# Reading an Interface Around Trp104

Trp104 is the most distinctive residue of this site: a broad aromatic side chain on the target, with Ala118, Leu121, Ala122 and Leu135 nearby. Around this greasy patch lie charged residues, among them Lys88, Glu123 and Glu136. The target is the N-terminal domain of the co-chaperone DjlA from Rhodobacterales, and the binder is an 82-residue minibinder that meets it with helices 2 and 3.

Target sequence: MFSELLTRLTQPRPLPLPDTDARLALAALLVRVAKSDNNFAFEEVRQIDRILAERYGLSPVAAAKLRAQAQKMEPQAPATADFARSVKAAVPYADRSAVVAALWSVIVSDGAEKPEEAVVLAEIAGVLGVSTEDLEKG

Starting binder sequence: MSRREVLRLAERRVERAARRLVRRGLLDSPSATEAFYEAVEEFIRDMAREVGREEAREIVSEDYFELALKFFKIVAEGRERQ

Modelled complex:
């Protein structure tokens, strides 16, 4: 399972994560945002996969595998604010900022009909310290 | 009243609501989320006489994520302060 990664993410002073673990942790936050309105739809799955593939240079199959691993890990992750705080300590700003910006662009384009996802993402971004200015740059 | 002025007032409203939560120690996610929604709806109601309820809602909706981000930045800082 993911117990070693989850243990590292709950450490008060986490060590640097390998890139694959950092990607998994960020993917799990995206899944949590998408599940926040109890409507984890095919369109959100497709968008998460596209974001991961574009951000990390993954094939469609590799992106889907990463998202599937994130879906398995996400229910075992700590409460959202604590989880995001641990990710902030373990993940470089550029990765945090880019993934939040990508999901924001999906939420905005898919409509104001998902205010719960926007609020959850805003809470995560606030904990991660991602600035409005960096999100506007895209 | 211009769109930019309405947004500035909305920002101040959500920031004030966030600071109130920090003072009260009500920093859990459900309490913060409820306070954000309440602050936005109270703001829209208050702006009904200035620009109309539908116009205020449209303006706020266009920048909804940015307002939420300003709110939750303050909440997150309060969580760290203890």
């Amino acid at each position: 399972m993911f117990s070693e990664l989850l243990t590292r993410l709950t450490q008060p002073r986490p060590l640097p994560l390998p890139d694959t673990d950092a990607r998994l942790a960020l993917a799990a936050l995206l899944v949590r945002v998408a599940k926040s309105d109890n409507n984890f739809a095919f369109e959100e799955v497709r968008q998460i996969d596209r974001i991961l593939a574009e951000r990390y240079g993954l094939s469609p199959v590799a992106a889907a595998k990463l998202r599937a691993q994130a879906q398995k890990m996400e229910p075992q992750a700590p409460a959202t604010a604590d989880f995001a705080r641990s990710v902030k300590a373990a993940v470089p700003y550029a990765d945090r900022s880019a993934v939040v910006a990508a999901l924001w662009s999906v939420i905005v384009s898919d409509g104001a009909e998902k205010p719960e996802e926007a609020v959850v993402l805003a809470e995560i971004a606030g904990v991660l310290g991602v600035s409005t200015e960096d999100l506007e740059k895209g | 009243m211009s769109r930019r002025e309405v947004l500035r007032l909305a920002e101040r409203r959500v920031e004030r609501a966030a600071r109130r939560l920090v003072r009260r120690g009500l920093l859990d996610s459900p309490s913060a989320t409820e306070a954000f929604y309440e602050a936005v709806e109270e703001f829209i109601r208050d702006m009904a006489r200035e620009v109309g309820r539908e116009e205020a809602r449209e303006i706020v909706s266009e920048d909804y994520f940015e307002l939420a981000l300003k709110f939750f930045k303050i909440v997150a800082e309060g969580r760290e302060r203890q």

Every structure and every effect on binding described here is a prediction model's reasoned guess, not a measurement. Each design is compared with the parent, the best design so far. Mutations are carried forward only when a design ranks higher than its parent; otherwise the next one starts from the same parent.

## Helix 3 across Trp104 and Thr132

Problem: Binder residue 65 sits in helix 3, facing target Trp104. What does Phe65 to Ser do?

Solution: The design ranks lower. Phe65 touches target Trp104, Ala118, Leu121, Ala122 and Leu135; Ser65 keeps only Trp104. It gains hydrogen bonds to target Glu113 from both side chain and backbone, but these probably don't repay the lost greasy contact.

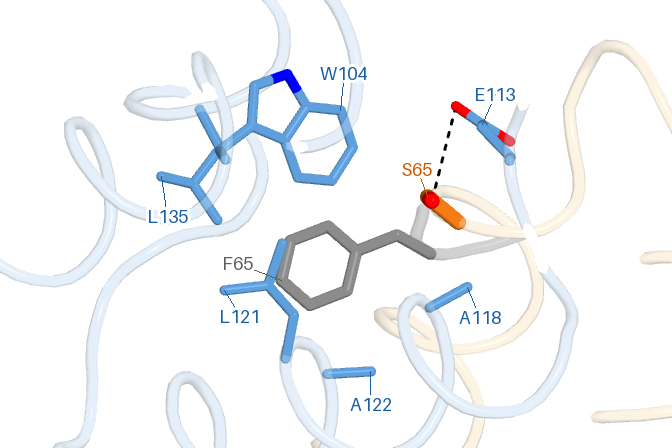
Phe65 to Ser, with the old side chain gray, the new one orange, and target residues including Trp104, Glu113 and Leu121 blue. Here and below, any dashes link polar atoms that lie close in one sampled model; the text goes by what most predictions agree on, which may be fewer bonds.

Problem: One helical turn along, binder Leu69 lies against target Ala122 and Thr132. What follows from Leu69 to Glu?

Solution: Predicted binding is far weaker. The model finds no dependable placement for Glu69, so its new contacts can't be read. A likely reason is that a charged side chain suits this largely nonpolar spot poorly.

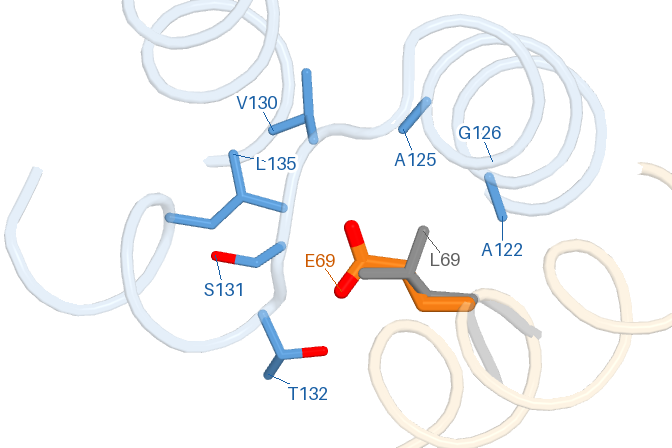
Leu69 to Glu, laid onto the parent's pose, near target Ala122, Thr132 and Leu135.

Problem: Now three mutations arrive together: Thr33 to Ala in helix 2, and Phe65 to Met and Arg79 to Tyr in helix 3. How does the set fare?

Solution: It ranks lower than the parent. Met65 still meets target Trp104, Ala118 and Leu121 but loses Ala122 and Leu135. Tyr79 rests on target Ala81, giving up Arg79's salt bridge with target Glu123. Residue 33 only grazes the target either way. The lost contacts may contribute, but the blame can't be divided among the three.

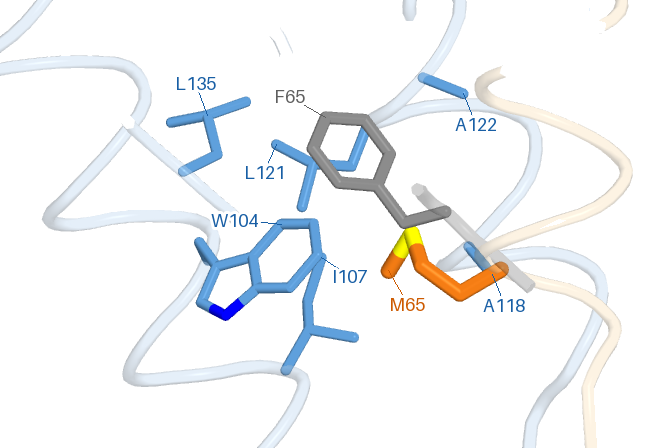
Phe65 to Met beside target Trp104, Ile107, Leu121 and Leu135.

Problem: Another helix 3 trio is Tyr64 to Gln, Glu66 to Asp and Leu69 to Glu. Does it help?

Solution: No, this design is predicted to bind more weakly. In the parent, Tyr64 covers target Pro115 and Val119, Leu69 covers Ala122 and Thr132, and Glu66 touches Thr132 while sitting near the like-charged Glu136. None of the replacements is placed reliably. Swapping two largely nonpolar contacts for polar side chains is a plausible cost, though the trio hides each share.

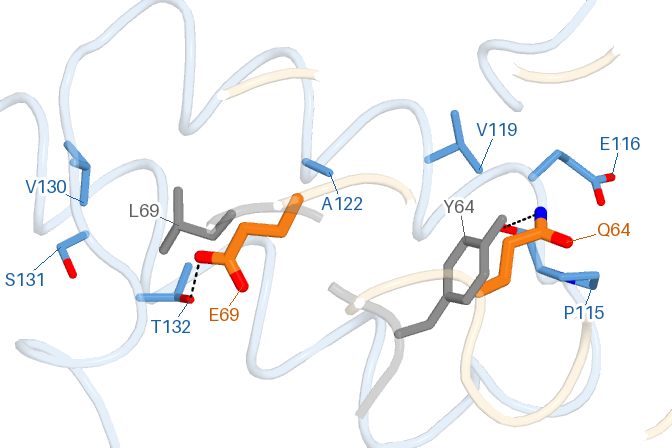
Tyr64 to Gln and Leu69 to Glu near target Pro115, Val119, Ala122 and Thr132.

Problem: If Leu69 should stay greasy, would a larger greasy side chain serve? Try Leu69 to Phe.

Solution: The design ranks lower. Leu69's contacts with target Ala122 and Thr132 are no longer confidently modelled, and Phe69 has no clear replacement for them. Its extra bulk may fit poorly here, but the contacts don't settle it.

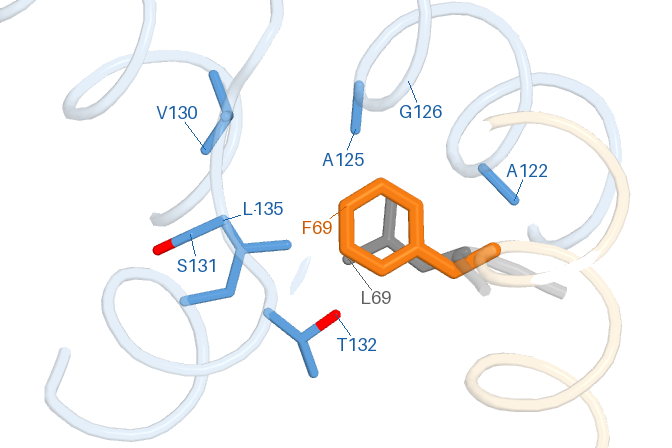
Leu69 to Phe near target Ala122, Ala125, Thr132 and Leu135.

## The Glu123 edge

Problem: Binder Ser29, in helix 2, sits beside target Glu123. What does Ser29 to His do?

Solution: Predicted binding is far weaker. Ser29 hydrogen-bonds to Glu123, whereas His29 has no trustworthy position. Size is one possible culprit, since histidine is much larger than serine.

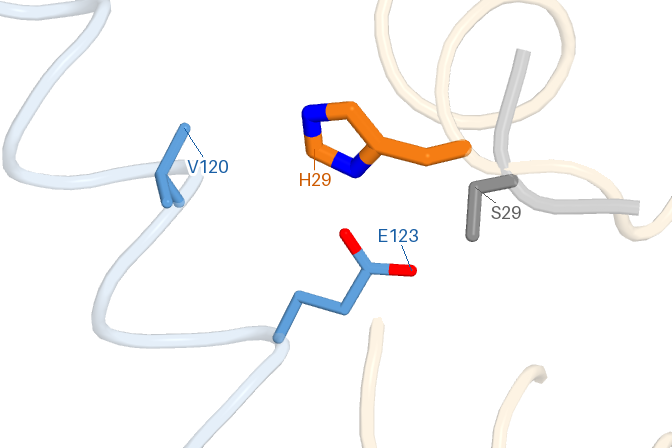
Ser29 to His beside target Val120 and Glu123.

Problem: Consider Ser29 to Asp, joined by Glu62 to Arg and Glu66 to Arg in helix 3. Where does this design land?

Solution: It ranks far lower. Asp29 would bring negative charge towards target Glu123, a plausible source of repulsion. Glu62 has no steady target contact to lose, while Glu66 touches Thr132 near the acidic Glu136. All three new side chains are poorly resolved, so their effects can't be separated.

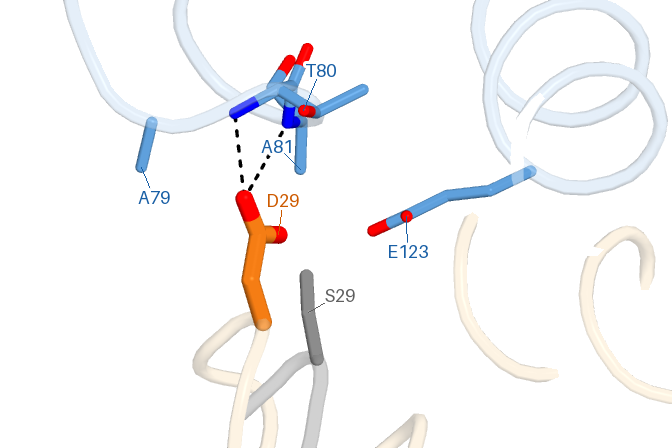
Ser29 to Asp near target Ala79, Thr80, Ala81 and Glu123.

## The aromatic side chains

Problem: Return to binder residue 65, opposite target Trp104. What about Phe65 to Val?

Solution: The drop is large: this design ranks far below the parent. Phe65 spans five target residues, from Trp104 to Leu135, and Val65 has no secure pose among them. Valine is greasy but short, so it probably covers less, and it lacks the polar group that let Ser65 bond with Glu113.

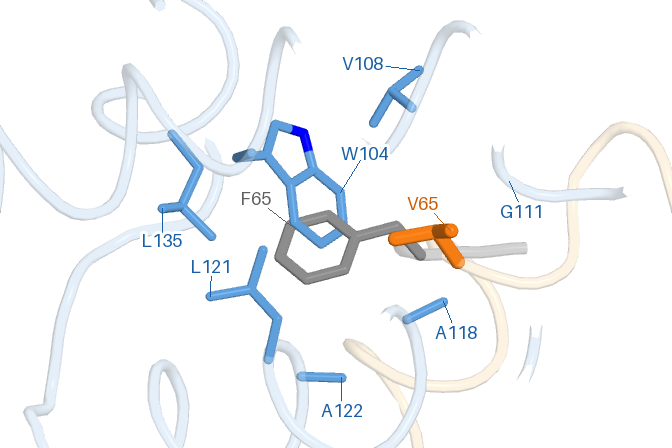
Phe65 to Val near target Trp104, Val108, Leu121 and Leu135.

Problem: What if Phe65 becomes Tyr, Glu66 becomes Leu and Phe72 becomes His, all in helix 3?

Solution: The trio is predicted to bind far more weakly. Besides the contacts of residues 65 and 66, it disturbs Phe72, which lies on target Val119, Ala122 and Glu123. The model places none of the three new side chains with confidence. Added polarity at 65 and 72 may hurt, but no single mutation can be singled out.

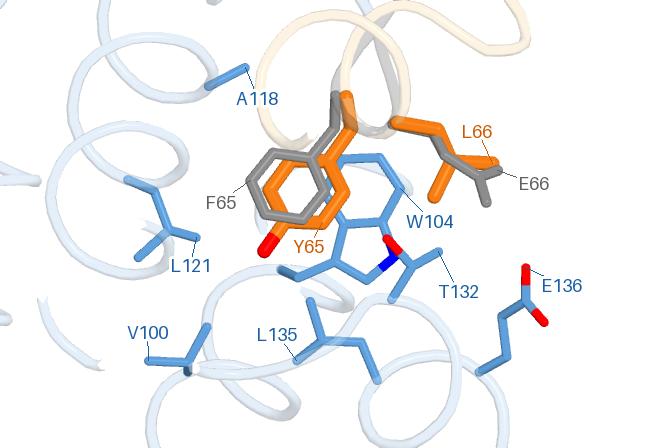
Phe65 to Tyr and Glu66 to Leu, laid onto the parent's pose, near target Trp104, Thr132 and Glu136.

Problem: Next come Ser29 to Tyr and Tyr37 to Met in helix 2, with Glu80 to Leu in helix 3. What is the verdict?

Solution: Far lower in rank. The parent has a Ser29 hydrogen bond to target Glu123, Tyr37 against Val119, and a Glu80 salt bridge with Lys88. The replacements have no settled contacts. Leucine can't form that salt bridge, which may be part of the loss.

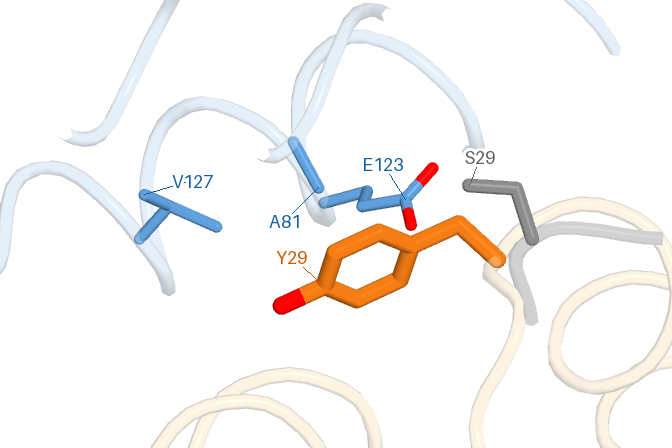
Ser29 to Tyr, laid onto the parent's pose, near target Ala81, Glu123 and Val127.

Problem: Phe36 to Ile and Val40 to Leu in helix 2 are combined with Phe72 to Tyr in helix 3. Do these modest changes pass?

Solution: They don't; predicted binding is far weaker. Phe36 sits on target Val119 and Phe72 on Val119, Ala122 and Glu123, while Val40 has no steady contact. With every new side chain uncertain, the model doesn't reveal which change matters.

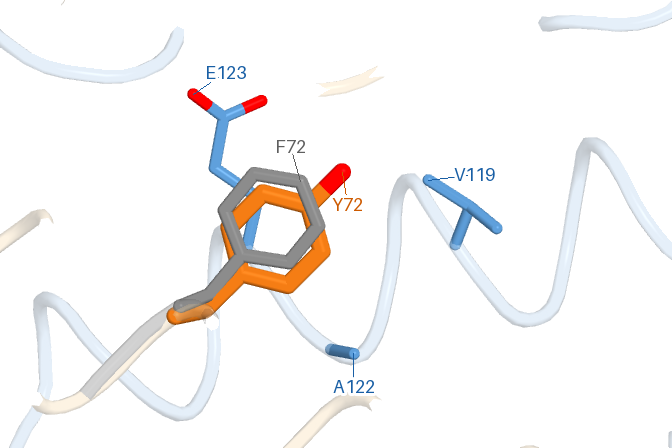
Phe72 to Tyr, laid onto the parent's pose, near target Val119, Ala122 and Glu123.

Problem: Isolate one member of that set: Phe72 to Tyr. How does it do alone?

Solution: It still ranks far lower, so this mutation is damaging on its own in the model. Tyr72 keeps the ring but adds a hydroxyl, which may be unwelcome near Val119 and Ala122. Its pose is unclear, so that remains an inference.

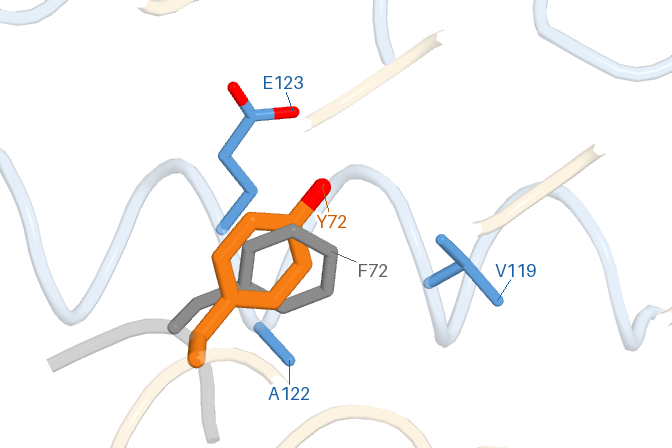
Phe72 to Tyr alone beside target Val119, Ala122 and Glu123.

## The charged rim

Problem: Binder Arg79, near the end of helix 3, pairs with target Glu123. What does Arg79 to Tyr do by itself?

Solution: The design ranks higher and becomes the new parent, so Tyr79 is carried forward. The salt bridge with Glu123 goes, and Tyr79 packs against target Arg85 instead. An aromatic ring can sit favorably against a positive charge, a possible reason for the gain. Leu69 loses its contact with Ala122 along the way.

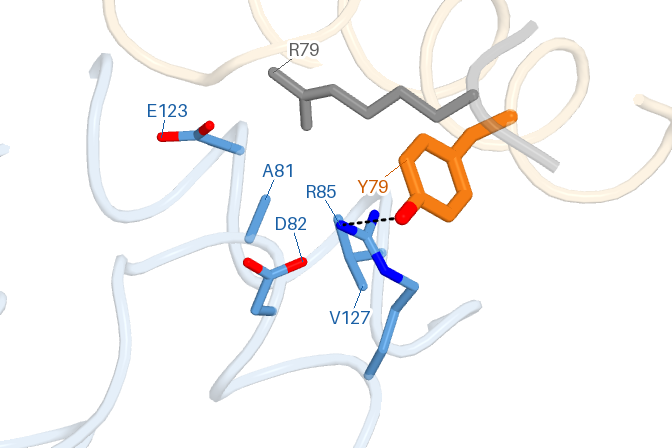
Arg79 to Tyr near target Ala81, Arg85 and Glu123.

Problem: From this parent, try Phe36 to Arg, Phe65 to Glu and Tyr79 to Ile. What happens?

Solution: Predicted binding is far weaker. Charges replace two aromatic side chains, one on target Val119 and one around Trp104, and Ile79 lacks the ring that met Arg85. Burying charge against greasy surface is a likely problem, but the new poses are unreliable and the shares unknown.

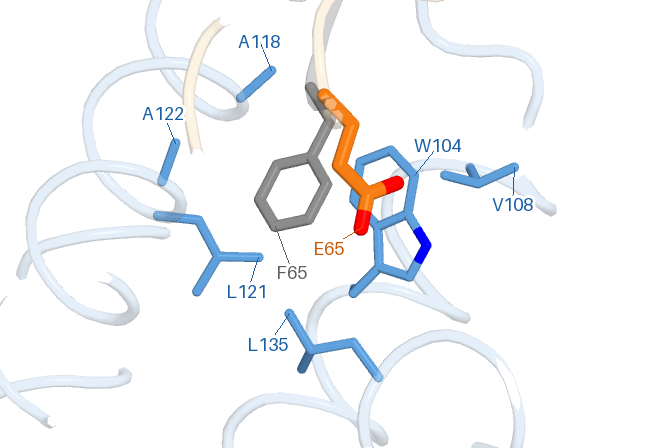
Phe65 to Glu, laid onto the parent's pose, near target Trp104, Leu121 and Leu135.

Problem: Now combine Glu62 to Lys, Phe65 to Met and Glu66 to Arg, all in helix 3. How does this set compare?

Solution: It is predicted to bind more tightly, and all three mutations join Tyr79 in the new parent. Met65 reaches target Trp104, Ile107, Val108, Ala118 and Leu121. Arg66 forms a salt bridge with Glu136, where Glu66 had faced a like charge. Leu69 gains Trp104 and Leu135, while Lys62 makes no steady contact. The charge reversal at 66 plausibly helps, though the set doesn't prove it.

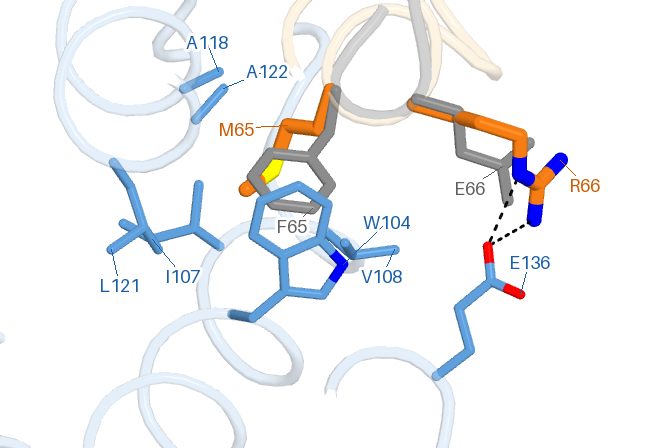
Phe65 to Met and Glu66 to Arg near target Trp104, Ile107, Leu121 and Glu136.

## The helix 3 core

Problem: Methionine is now present at 65. What about Phe72 to Met?

Solution: This design ranks far lower. Phe72 touches target Val119, Ala122 and Glu123, and Met72 isn't placed with confidence. Losing the aromatic ring may matter, but the contacts alone can't show it.

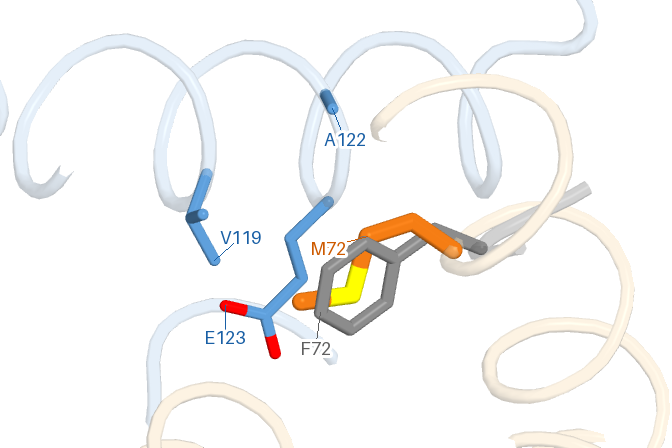
Phe72 to Met beside target Val119, Ala122 and Glu123.

Problem: Suppose Met65 becomes Tyr while Arg66 returns to Glu and Tyr79 to Arg. What then?

Solution: Predicted binding is far weaker than the parent's. Glu66 would bring back the like charge near target Glu136 in place of a salt bridge, a probable penalty. Met65's greasy contacts and Tyr79's packing on Arg85 are also given up, and no new pose is clear enough to apportion the loss.

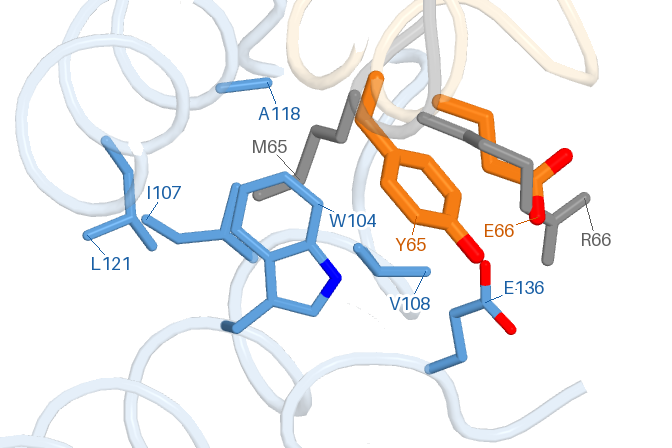
Met65 to Tyr and Arg66 to Glu near target Trp104, Ile107, Leu121 and Glu136.

Problem: Leu69 now touches target Trp104, Ala125, Thr132 and Leu135. What does Leu69 to His do?

Solution: It ranks about level, so the parent keeps Leu69. His69 holds all four contacts and adds hydrogen bonds to Thr132 and to the backbone of Val130. Meanwhile, binder Lys73 loses its own hydrogen bond to that backbone. Gain and loss may roughly cancel.

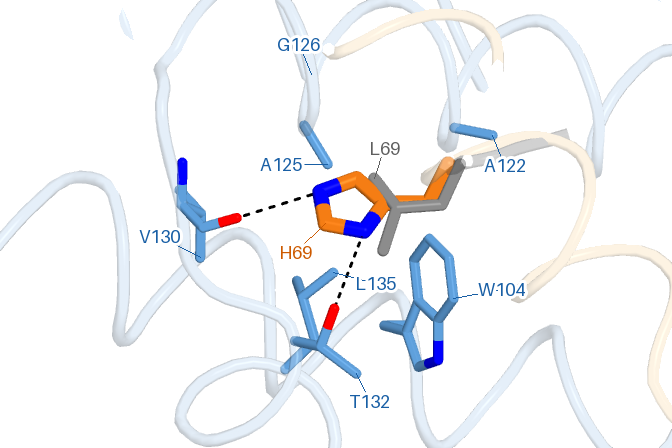
Leu69 to His near target Trp104, Val130, Thr132 and Leu135.

Problem: Finally, take Phe36 to Val and Tyr37 to Leu in helix 2, with Phe72 to Ile in helix 3. Can greasy, nonaromatic side chains stand in?

Solution: Not in this combination, which ranks far lower. All three parent rings touch target Val119, and Phe72 also reaches Ala122 and Glu123. The smaller side chains have no firm poses; lost aromatic surface is a reasonable suspect, shared among the three.

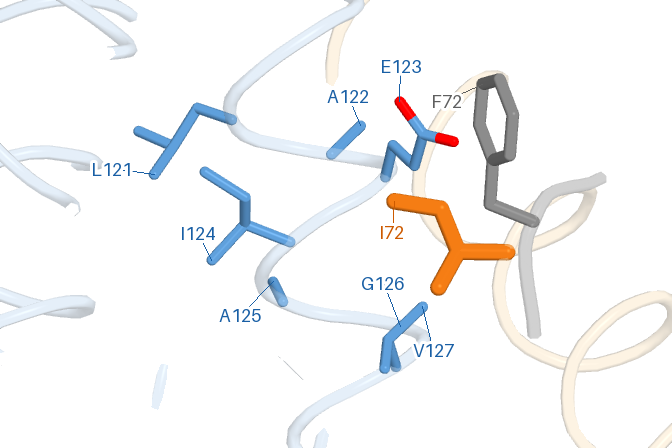
Phe72 to Ile, laid onto the parent's pose, near target Ala122, Glu123 and Val127.

The best design therefore carries Glu62 to Lys, Phe65 to Met, Glu66 to Arg and Arg79 to Tyr, and ranks far higher than the start.

Final binder sequence: MSRREVLRLAERRVERAARRLVRRGLLDSPSATEAFYEAVEEFIRDMAREVGREEAREIVSKDYMRLALKFFKIVAEGYERQ

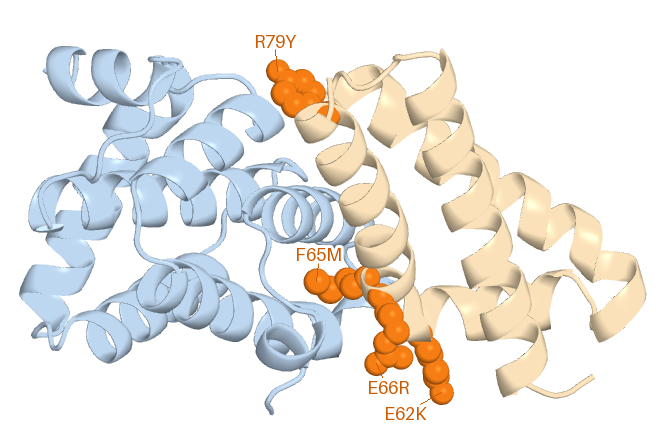
The whole final complex, with the target pale blue, the binder pale orange, and the side chains that differ from the start as orange spheres.

## What this target wants from a binder

The predictions favor a greasy helix 3 center. At 65, facing target Trp104, they favor a long nonpolar side chain: Phe serves, and Met serves within the winning set, though not in an earlier one. Ser and Val fall short alone, and Tyr and Glu fail in company. At 72, Phe is the clear preference, since Tyr and Met each fail alone. At 69, Leu is favored and His is a near equal, but Phe and Glu are best avoided.

Around this center, charge and size matter. Small Ser29 suits the Glu123 edge better than any replacement tried, although only His was tested alone. Arg66 opposite Glu136 and Tyr79 against Arg85 look favorable; the evidence for Tyr79 is cleaner because it was isolated. Keeping Phe36, Tyr37, Tyr64 and Glu80 is the cautious choice, as their replacements appeared only in losing combinations.